The target is a head-tail adaptor protein from Micrococcales, and the binder is an antibody Fv. The binding site spans several of the target's strands and their neighboring loops.

Target sequence: MAGEIVVRLRDVATGVDPYGNPVETTTETAIPGAFFAPEQASRESTEVGRESVTIKPSLYFPKSWPDITARDRVRVRGREYAVDGEPADWRSPWGSSLGGLVVTLQRVEG

Starting Fv: VH: EVQLVESGGGLVQPGGSLRLSCAASGFTYDLPLESWVRQAPGKGLEWVSLILVDGDTSYADSVKGRFIISRDNSKNTLYLQMNSLRAEDTAVYYCARVEVLPNKPVWGQGTTVTVSS VL: DIQLTQSPSFLSASVGDRVTITCRASQGDGDYLAWYQQKPGKAPKLLIYGESNLASGVPSRFSGSGSGTEFKLTISSLQPEDFATYYCQQQDSDDKLTFGQGTRLEIK

Predicted starting complex, target first:
């Protein structure tokens, strides 16, 4: 499956108001080449508690390292997610080009 | 802990075909880098093929055109279709999978392919 | 394509010895040399990747070094559980992987 375009949402400062409070504007940037893994739960269980493991949604950009940071939000398939922690600069042990950026996501509430 | 189980090995005549499977179980991230590696009896490791999440593949020259790596994401299973088998394809075939964490390969225990008249 | 040649092919050493295994690449433009340990009847285990990075869970007595066409795996104080065959592995320019022929390490 070819990669898809996702939208990075980033708040940037555009000035301050008369009381010294920052004024921010949300920028939207299209980023191509994403492979999205939706949230999952394992159905296999041999012990109590293993069924509760939830795999958070994630983005993977094979052989590319787009500018996405922990403070960003991302829109994927019409839904908005927060970036959960710093994106990982993943380099596979088999070869550095067999890696890419991995972005763990969490759903944005309300 | 991802666990990999290979299957589909057996005895086959030269010119025959076999399909190997590698089923992954346990906790996975669904963004794998996967490979087949083989080892002939008493010999060293030989890389066979790999597949990336975007479907890009690569093959060792010794198998290119005869072997096809593929993946079924719905079954979390890696395949190796082996055609036009030759005696030198006799080996234990391992599947291997790398996930970002812990960023090291997980290996199956291998499945044996014997190509003999 | 890159060919990897290990030396020695066979090595016998005592517990506590410092052991060095060399891997030579036929070309200097390969990528990300790794070292694996394989015990009889088992699948390989990653020790070192990217020339010198220790894989998680691997004891610190293992280290890797080198660049270009010559790379080394060093075991600083050999332990009885280190009896195994060791392989180097590298990526070439076409996303192909290549293993060295192996070095068999026997203890005592």
């Amino acid at each position: 499956m070819a990669g898809e375009i996702v939208v990075r949402l980033r708040d940037v400062a555009t000035g301050v108001d008369p009381y010294g409070n920052p004024v921010e504007t949300t920028t939207e940037t299209a980023i191509p080449g994403a492979f999205f893994a939706p949230e999952q739960a394992s159905r296999e269980s041999t012990e109590v508690g293993r069924e509760s493991v939830t795999i958070k949604p994630s983005l993977y950009f094979p052989k590319s390292w787009p500018d996405i940071t922990a403070r960003d939000r991302v829109r994927v398939r019409g839904r908005e997610y927060a970036v959960d922690g710093e994106p990982a600069d993943w380099r596979s042990p088999w070869g550095s080009s067999l890696g890419g950026l991995v972005v763990t996501l969490q759903r944005v509430e309300g | 802990e991802v666990q990999l189980v290979e299957s589909g090995g057996g005895l086959v005549q030269p010119g025959g075909s076999l399909r190997l499977s590698c089923a992954a179980s346990g906790f996975t991230y669904d963004l794998p880098l996967e490979s087949w590696v083989r080892q002939a009896p008493g010999k060293g490791l030989e890389w066979v093929s790999l597949i990336l999440v975007d479907g890009d593949t690569s093959y060792a020259d010794s198998v290119k055109g005869r072997f096809i790596i593929s993946r079924d994401n719905s079954k979390n299973t890696l395949y190796l279709q082996m055609n036009s088998l030759r005696a030198e394809d006799t080996a234990v075939y391992y599947c291997a999978r790398v996930e970002v964490l812990p960023n090291k390969p997980v290996w199956g225990q291998g499945t044996t392919v014997t190509v003999s008249s | 394509d890159i060919q990897l040649t290990q030396s020695p092919s066979f090595l016998s050493a005592s517990v506590g010895d410092r052991v060095t295994i060399t891997c030579r690449a036929s070309q200097g433009d390969g990528d990300y040399l790794a070292w694996y340990q394989q015990k009889p009847g088992k699948a390989p285990k990653l020790l070192i990747y990217g020339e010198s990075n220790l894989a998680s869970g691997v004891p610190s007595r293992f280290s890797g070094s080198g660049s270009g066409t010559e790379f080394k795996l060093t075991i600083s104080s050999l332990q009885p559980e280190d009896f195994a065959t060791y392989y180097c592995q590298q990526q070439d320019s076409d996303d192909k992987l290549t293993f060295g022929q192996g070095t068999r390490l026997e203890i005592k």

The target's strands contribute residues such as Phe35, Ala37, Tyr60 and Trp90, and one loop carries Ser92 through Leu98. Binder residues are always marked VH or VL, and unmarked residues are the target's. Numbering is sequential along each chain. All structures and binding effects here are inferred by computation, not observed in experiments.

Problem: VH Phe27 rests on Ile55, and VH Leu31 on Tyr60. What happens when the starting Fv takes VH Phe27 to Leu and VH Leu31 to Ala?

Solution: Predicted binding is essentially unchanged, and the start remains the current lead. Neither smaller side chain keeps a steady contact, but VH Pro32 now meets Tyr60 and Trp90, which may compensate.

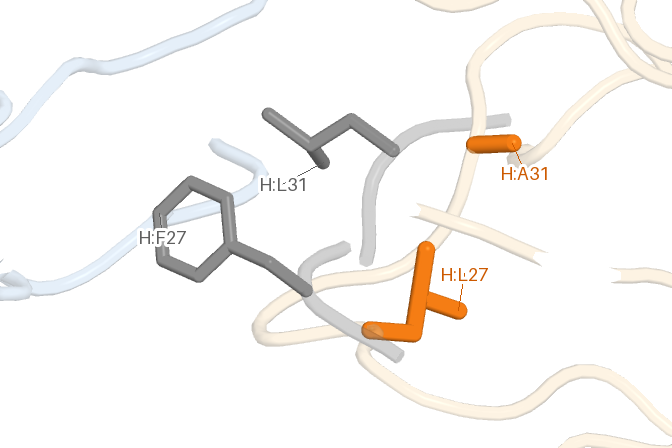
VH Phe27 to Leu and VH Leu31 to Ala are overlaid on the new pose, old side chains gray and new orange, with no target residue (blue in other close-ups) near enough to draw. Throughout, dashed lines are the polar contacts of just the one model drawn; some don't hold up in repeat predictions, and the text doesn't count them.

Problem: VH Val98 touches Trp90, Pro93 and Trp94, VH Val100 touches Trp90 and Val102, and VL Tyr32 lies along Arg91, Ser92, Pro93, Gly95 and Ser96. How do VH Val98 to Leu, VH Val100 to Ile and VL Tyr32 to Asp fare?

Solution: This design is superior by the score and becomes the current lead. VH Leu98 keeps the same partners, VH Ile100 adds Tyr60, and VL Asp32 hydrogen-bonds to the backbone and side chain of Ser96. Fuller packing against aromatic rings and polar pairing with the loop may both contribute.

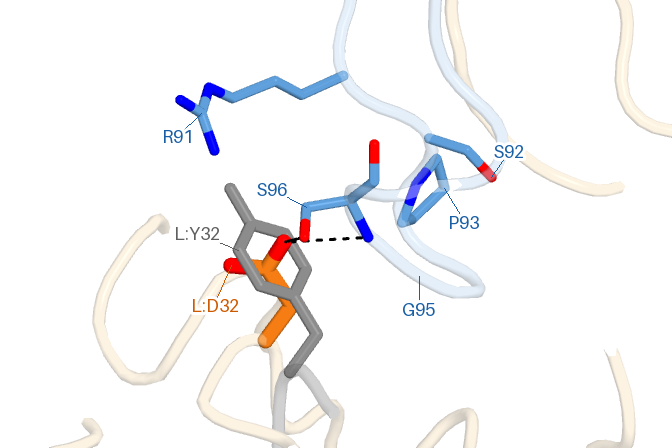
VL Tyr32 to Asp is shown with Arg91, Ser92, Pro93, Gly95 and Ser96.

Problem: VH Tyr29 hydrogen-bonds to Ser58, VH Leu50 contacts Trp94 and Leu98, and VL Gln89 bonds to the Trp94 backbone. What if all three change to Met?

Solution: Predicted binding is greatly reduced. VH Met50 retains both partners, but VH Met29 lies on Ala37 and VL Met89 only presses against Trp94. Losing two hydrogen bonds that methionine cannot readily replace is a plausible cost.

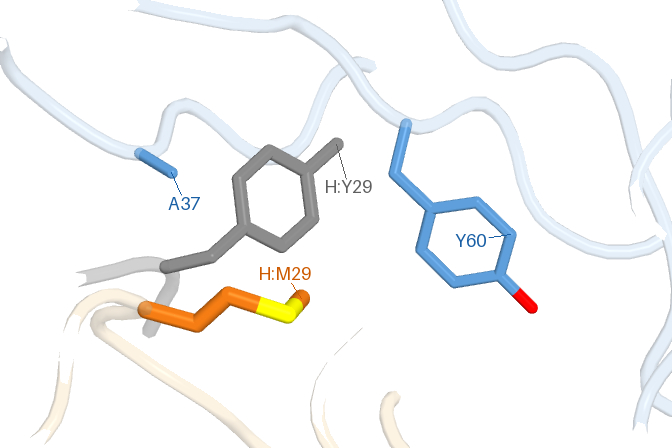
VH Tyr29 to Met is overlaid on the new pose beside Ala37 and Tyr60.

Problem: VH Glu34 grazes Trp94, while VH Leu98 sits against Trp90, Pro93 and Trp94. What follows from VH Glu34 to Gly and VH Leu98 to Ala?

Solution: The result is far inferior by the score, despite new salt bridges to Lys63. VH Ala98 reaches only Trp94, probably leaving hydrophobic space unfilled, and glycine may also loosen the binder's local structure.

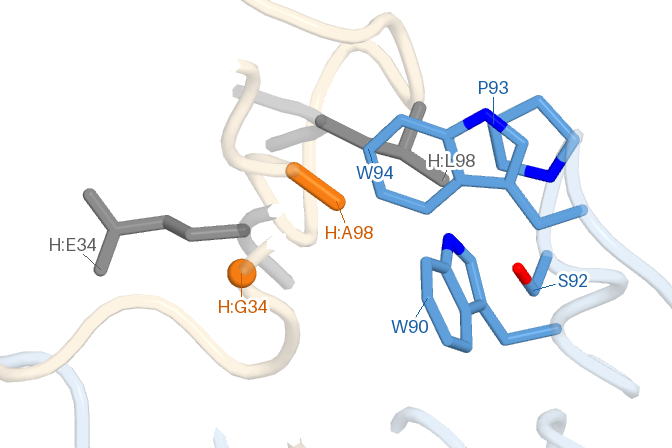
VH Leu98 to Ala and VH Glu34 to Gly appear with Trp90, Pro93 and Trp94.

Problem: VH Glu34 is at the edge of contact with Trp94, and the framework residue VL Tyr49 leans on Pro93. What do VH Glu34 to Gln and VL Tyr49 to Asp do?

Solution: They reduce predicted binding. Both positions keep their partners, so the contacts offer no clear explanation, though a carboxylate may suit proline's nonpolar ring less than tyrosine does.

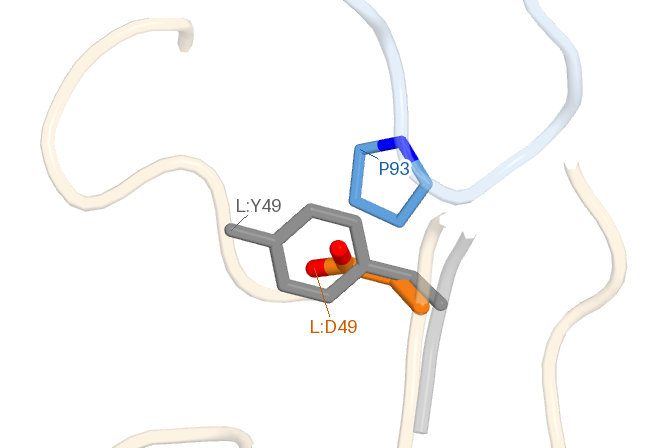
VL Tyr49 to Asp is drawn beside Pro93.

Problem: VH Ser35 and VL Leu97 both border Trp94. How does the interface respond to VH Ser35 to Phe and VL Leu97 to Ile?

Solution: Predicted binding is sharply reduced. Both new residues touch Trp94, but VH Leu50 loses it and VH Leu33 loses Trp90. The bulky phenylalanine may crowd the pocket around Trp94.

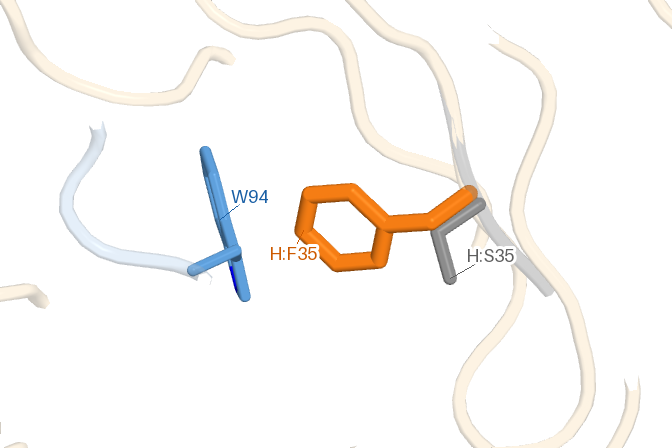
VH Ser35 to Phe is shown next to Trp94.

Problem: VH Tyr29 hydrogen-bonds to Ser58, VL Asp32 to Ser96, and VL Gln91 to Ser97. What comes of VH Tyr29 to Ile, VL Asp32 to Arg and VL Gln91 to Lys?

Solution: By the score, this design is far inferior. VL Lys91 keeps the Ser97 bond, but the bonds to Ser58 and Ser96 disappear. VL Arg32 also brings positive charge near Arg91, which probably adds repulsion.

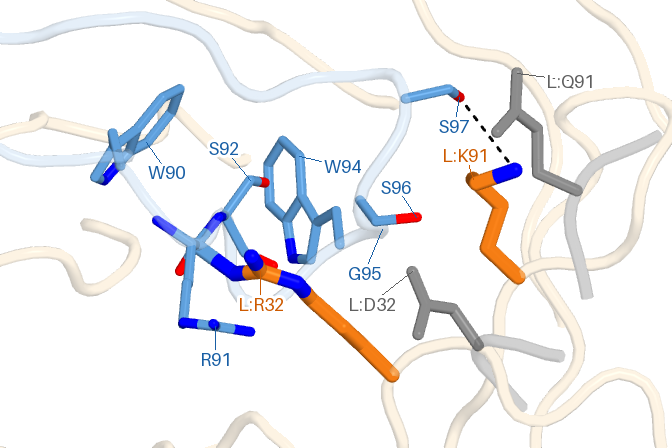
VL Asp32 to Arg and VL Gln91 to Lys appear with Arg91 and Trp94 through Ser97.

Problem: VH Thr28 skims Gln40, Ser42 and Ile55, and VH Leu98 contacts Trp90, Pro93 and Trp94. What is the effect of VH Thr28 to Asn with VH Leu98 to Gly?

Solution: Predicted binding is much reduced. VH Asn28 stays peripheral, while VH Gly98 scarcely reaches Trp94 and loses the other partners. Like the alanine design, this suggests that the position needs a substantial side chain.

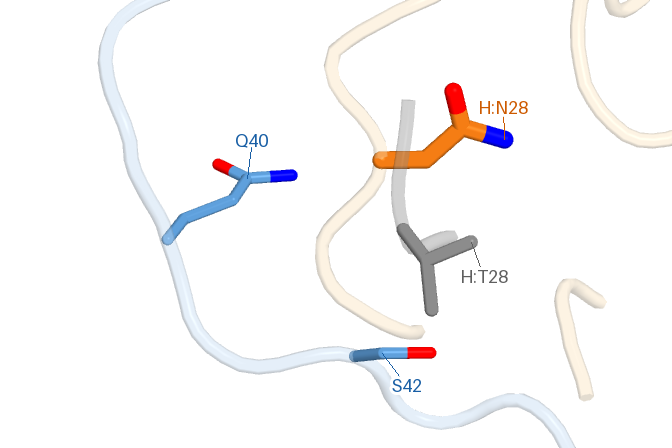
VH Thr28 to Asn is drawn with Gln40 and Ser42.

Problem: VH Leu98 and VL Tyr49 both lie against Pro93, which VL Ala34 only brushes. What about VH Leu98 to Arg, VL Ala34 to Pro and VL Tyr49 to Ser?

Solution: The combination is far inferior by the score, and its modelled placement is too uncertain for contacts to be read. A charge among the target's tryptophans or a backbone strained by proline could be responsible, but both ideas are conjecture.

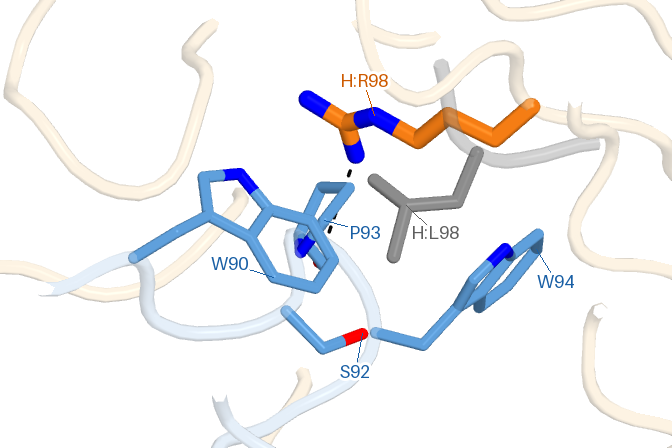
VH Leu98 to Arg is shown with Trp90, Ser92, Pro93 and Trp94.

Problem: VH Leu31 covers the target's Phe35 and Ala37, and VH Ser35 adjoins Trp94. How do VH Leu31 to Met and VH Ser35 to Asp compare with the current lead?

Solution: Predicted binding is strongly reduced. VH Met31 has no lasting contact, VH Asp35 sits against Trp94, and VH Leu50 loses Trp94 and Leu98. Since an earlier design tolerates VH Ala31, burying a charge beside the tryptophan seems the likelier cause.

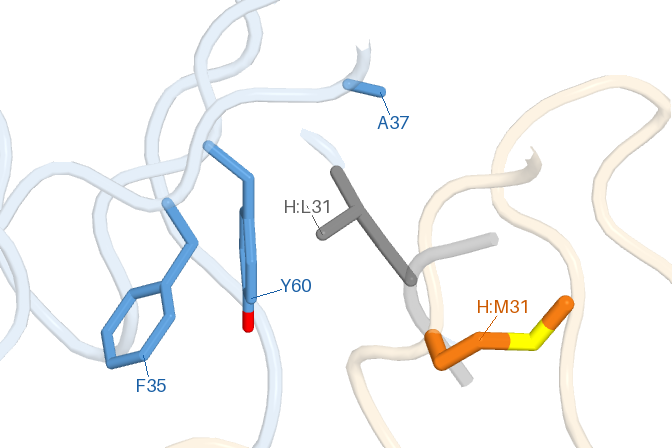
VH Leu31 to Met appears with Phe35, Ala37 and Tyr60.

Problem: VL Asp29 has no stable partner on the target, while VL Gln91 touches Gly95 and hydrogen-bonds to Ser97. What results from VL Asp29 to Ile and VL Gln91 to Val?

Solution: Predicted binding is improved, making this the current lead. VL Val91 gives up the hydrogen bond and nestles against Trp94, Gly95 and Leu98, suggesting that nonpolar packing suits this spot. VL Ile29 still makes no steady contact, though it could act indirectly.

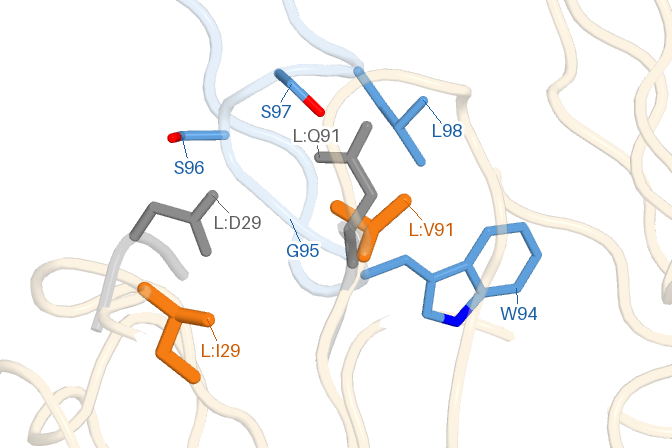
VL Gln91 to Val and VL Asp29 to Ile are shown with Trp94 through Leu98.

Problem: VH Ile100 meets Tyr60, Trp90 and Val102, VL Tyr49 meets Pro93, and VL Leu97 meets Trp94. What happens with VH Ile100 to Val, VL Tyr49 to Thr and VL Leu97 to Gly?

Solution: This design is far inferior by the score. VH Val100 loses Val102, and VL Gly97 no longer reaches Trp94. New hydrogen bonds to Trp90 and the Pro93 backbone apparently cannot make up for the thinner packing.

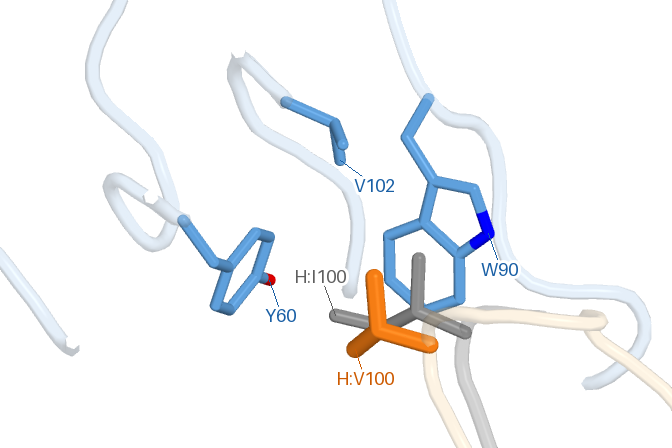
VH Ile100 to Val is drawn with Tyr60, Trp90 and Val102.

Problem: VH Tyr29 bonds to Ser58, and VH Leu50 touches both Trp94 and Leu98. How do VH Tyr29 to Ile and VH Leu50 to Trp fare?

Solution: They greatly reduce predicted binding. VH Ile29 loses the hydrogen bond, and VH Trp50 contacts only Leu98. VL Val91 also parts from Leu98, so the large ring may be displacing the target loop.

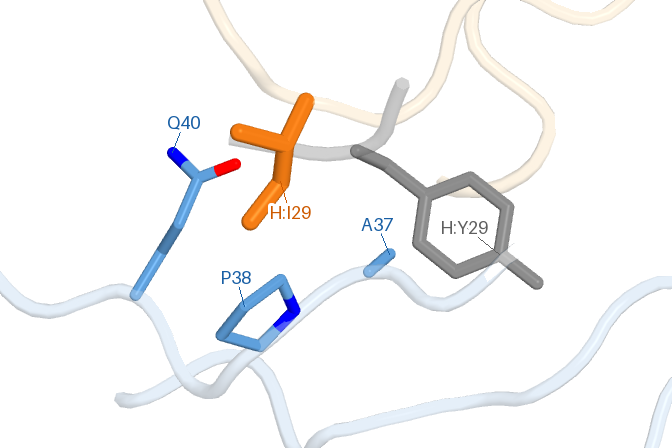
VH Tyr29 to Ile is overlaid on the new pose near Ala37, Pro38 and Gln40.

Problem: VH Leu33 contacts Trp90, Trp94 and Leu98, and VH Pro105 contacts Trp94. What follows from VH Leu33 to Asp and VH Pro105 to Leu?

Solution: Predicted binding is about unchanged, and neither substitution is kept. VH Asp33 only grazes the former partners, while VH Leu105 stays on Trp94. Both changes may be mild, or their effects may cancel.

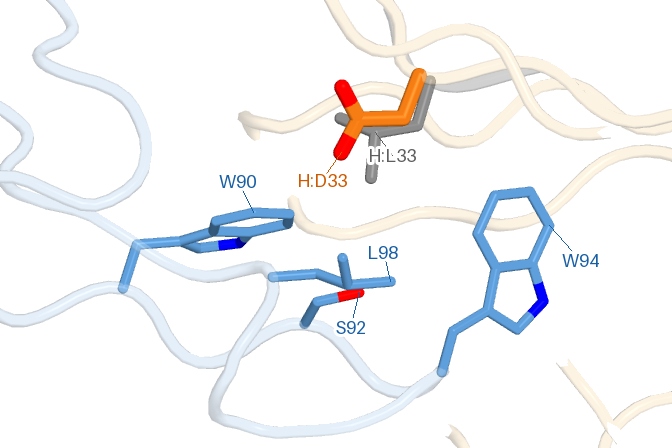
VH Leu33 to Asp appears with Trp90, Ser92, Trp94 and Leu98.

Problem: VH Leu50 lies against Trp94 and Leu98, and VL Leu97 against Trp94. What do VH Leu50 to Phe and VL Leu97 to Pro do?

Solution: The pair is far inferior by the score. VH Phe50 keeps both partners, but VL Pro97 loses Trp94, and VL Gln89 loses its bond to that residue's backbone. As with VL Gly97, one wall of the tryptophan's pocket is probably missing.

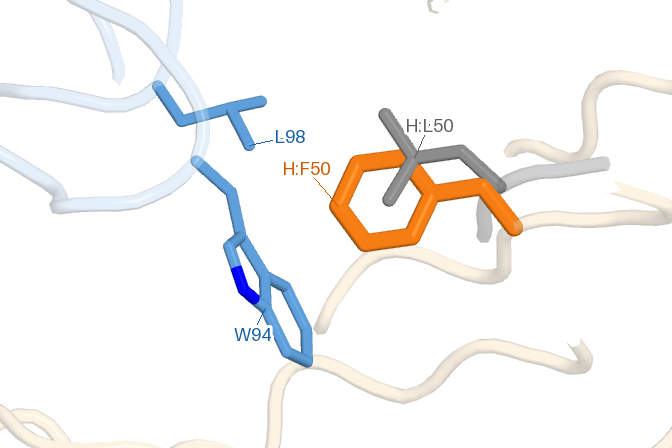
VH Leu50 to Phe is shown with Trp94 and Leu98.

Problem: VH Asn103 touches Trp90 and Pro93 and hydrogen-bonds to Trp90 and the Arg91 backbone, while VH Pro105 touches Trp94. What is the effect of VH Asn103 to Thr with VH Pro105 to Leu?

Solution: The design is superior by the score and takes over as the current lead. VH Thr103 keeps the Trp90 bond and Pro93 contact, and VH Leu105 rests on Trp94. Farther away, VH Phe27 gains Gln40, Ala41 and Ile55. A better overall fit may explain the gain, but neither substitution is tested alone.

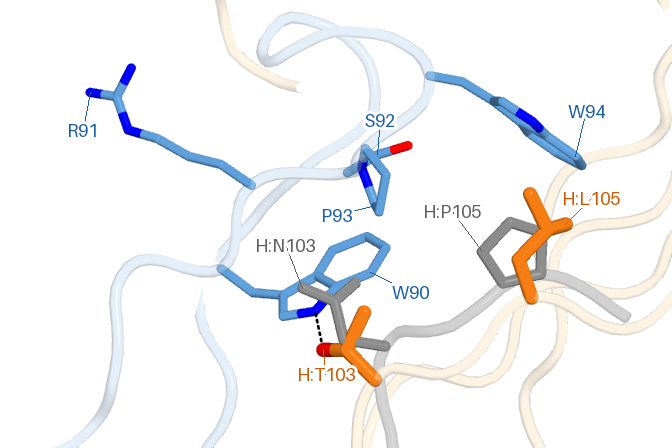
VH Asn103 to Thr and VH Pro105 to Leu are drawn with Trp90 through Trp94.

Problem: VL Asp32 hydrogen-bonds to Ser96, and VL Asp95 forms a salt bridge with Lys63 while touching Leu98. What comes of VL Asp32 to Leu and VL Asp95 to Arg?

Solution: Predicted binding is reduced. VL Leu32 touches Ser96 without bonding to it, and VL Arg95 puts a like charge beside Lys63. Both changes in polar pairing plausibly contribute.

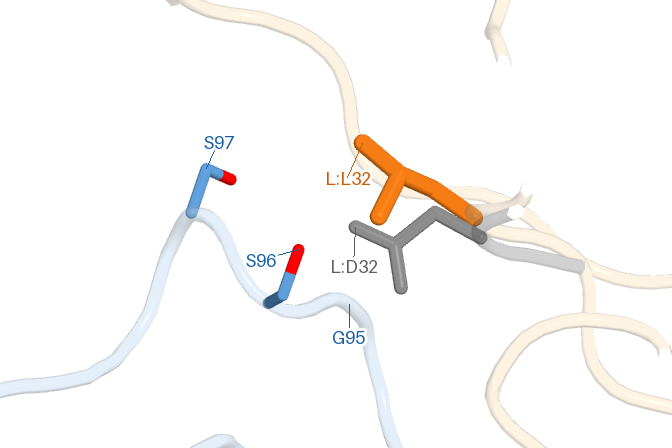
VL Asp32 to Leu appears beside Gly95, Ser96 and Ser97.

Problem: VH Leu31 sits on Phe35 and Ala37, and VH Ile100 on Tyr60 and Trp90. How do VH Leu31 to Phe and VH Ile100 to Val fare?

Solution: By the score, the design is inferior. VH Phe31 adds Phe36 and Tyr60, and VH Val100 keeps both partners, but VH Phe27 loses Gln40, Ala41 and Ser42. The extra local packing may come at the expense of the neighboring fit.

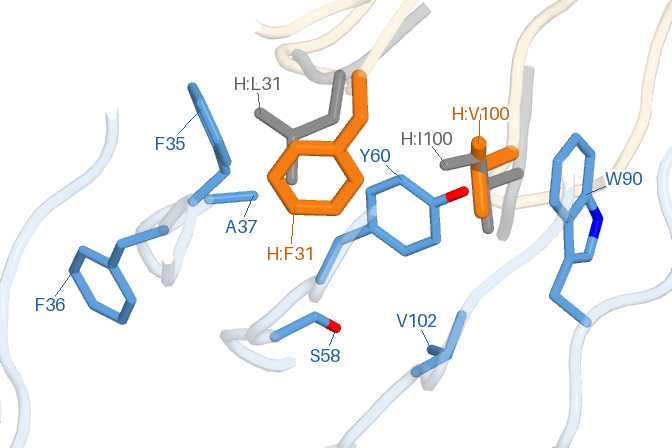
VH Leu31 to Phe and VH Ile100 to Val are shown with Phe35, Phe36, Ala37, Tyr60 and Trp90.

The best design overall carries VH Val98 to Leu, VH Val100 to Ile, VH Asn103 to Thr, VH Pro105 to Leu, VL Asp29 to Ile, VL Tyr32 to Asp and VL Gln91 to Val. It is far superior to the start by the score, and its interface is predicted with confidence.

Final Fv: VH: EVQLVESGGGLVQPGGSLRLSCAASGFTYDLPLESWVRQAPGKGLEWVSLILVDGDTSYADSVKGRFIISRDNSKNTLYLQMNSLRAEDTAVYYCARLEILPTKLVWGQGTTVTVSS VL: DIQLTQSPSFLSASVGDRVTITCRASQGIGDDLAWYQQKPGKAPKLLIYGESNLASGVPSRFSGSGSGTEFKLTISSLQPEDFATYYCQQVDSDDKLTFGQGTRLEIK

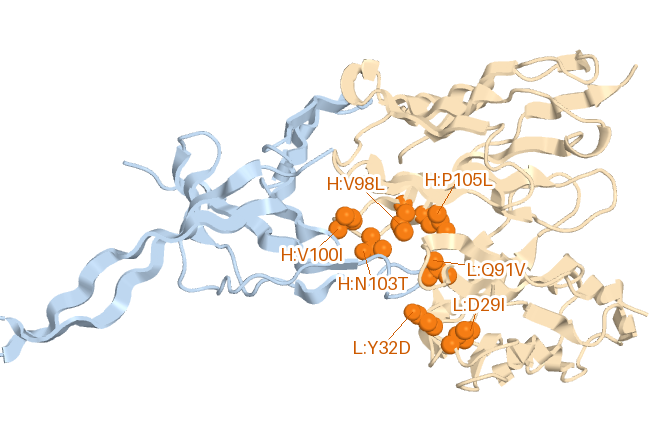
The final complex shows the target in pale blue and the binder in pale orange, with side chains that differ from the start as orange spheres.

The predictions favor a closely fitted, largely aliphatic surface around the target's Trp90, Pro93 and Trp94. VH Leu98 touches all three, and VH Ile100 extends the packing to Tyr60. VH Leu50, VH Leu105, VL Val91 and VL Leu97 surround Trp94, along with a small VH Ser35, while VL Tyr49 covers Pro93. Around this core, the favored designs pair VL Asp32 with Ser96, VL Asp95 with Lys63, VH Tyr29 with Ser58, VH Thr103 with Trp90, and VL Gln89 with the Trp94 backbone.

Because the substitutions come in groups, each position's preference is an inference. Still, the predictions argue against shrinking VH Leu98 or VL Leu97, placing aromatic rings at VH positions 35 or 50, burying charge at VH positions 35 or 98, removing the hydrogen bond of VH Tyr29, and pointing positive side chains toward the target's Arg91 or Lys63.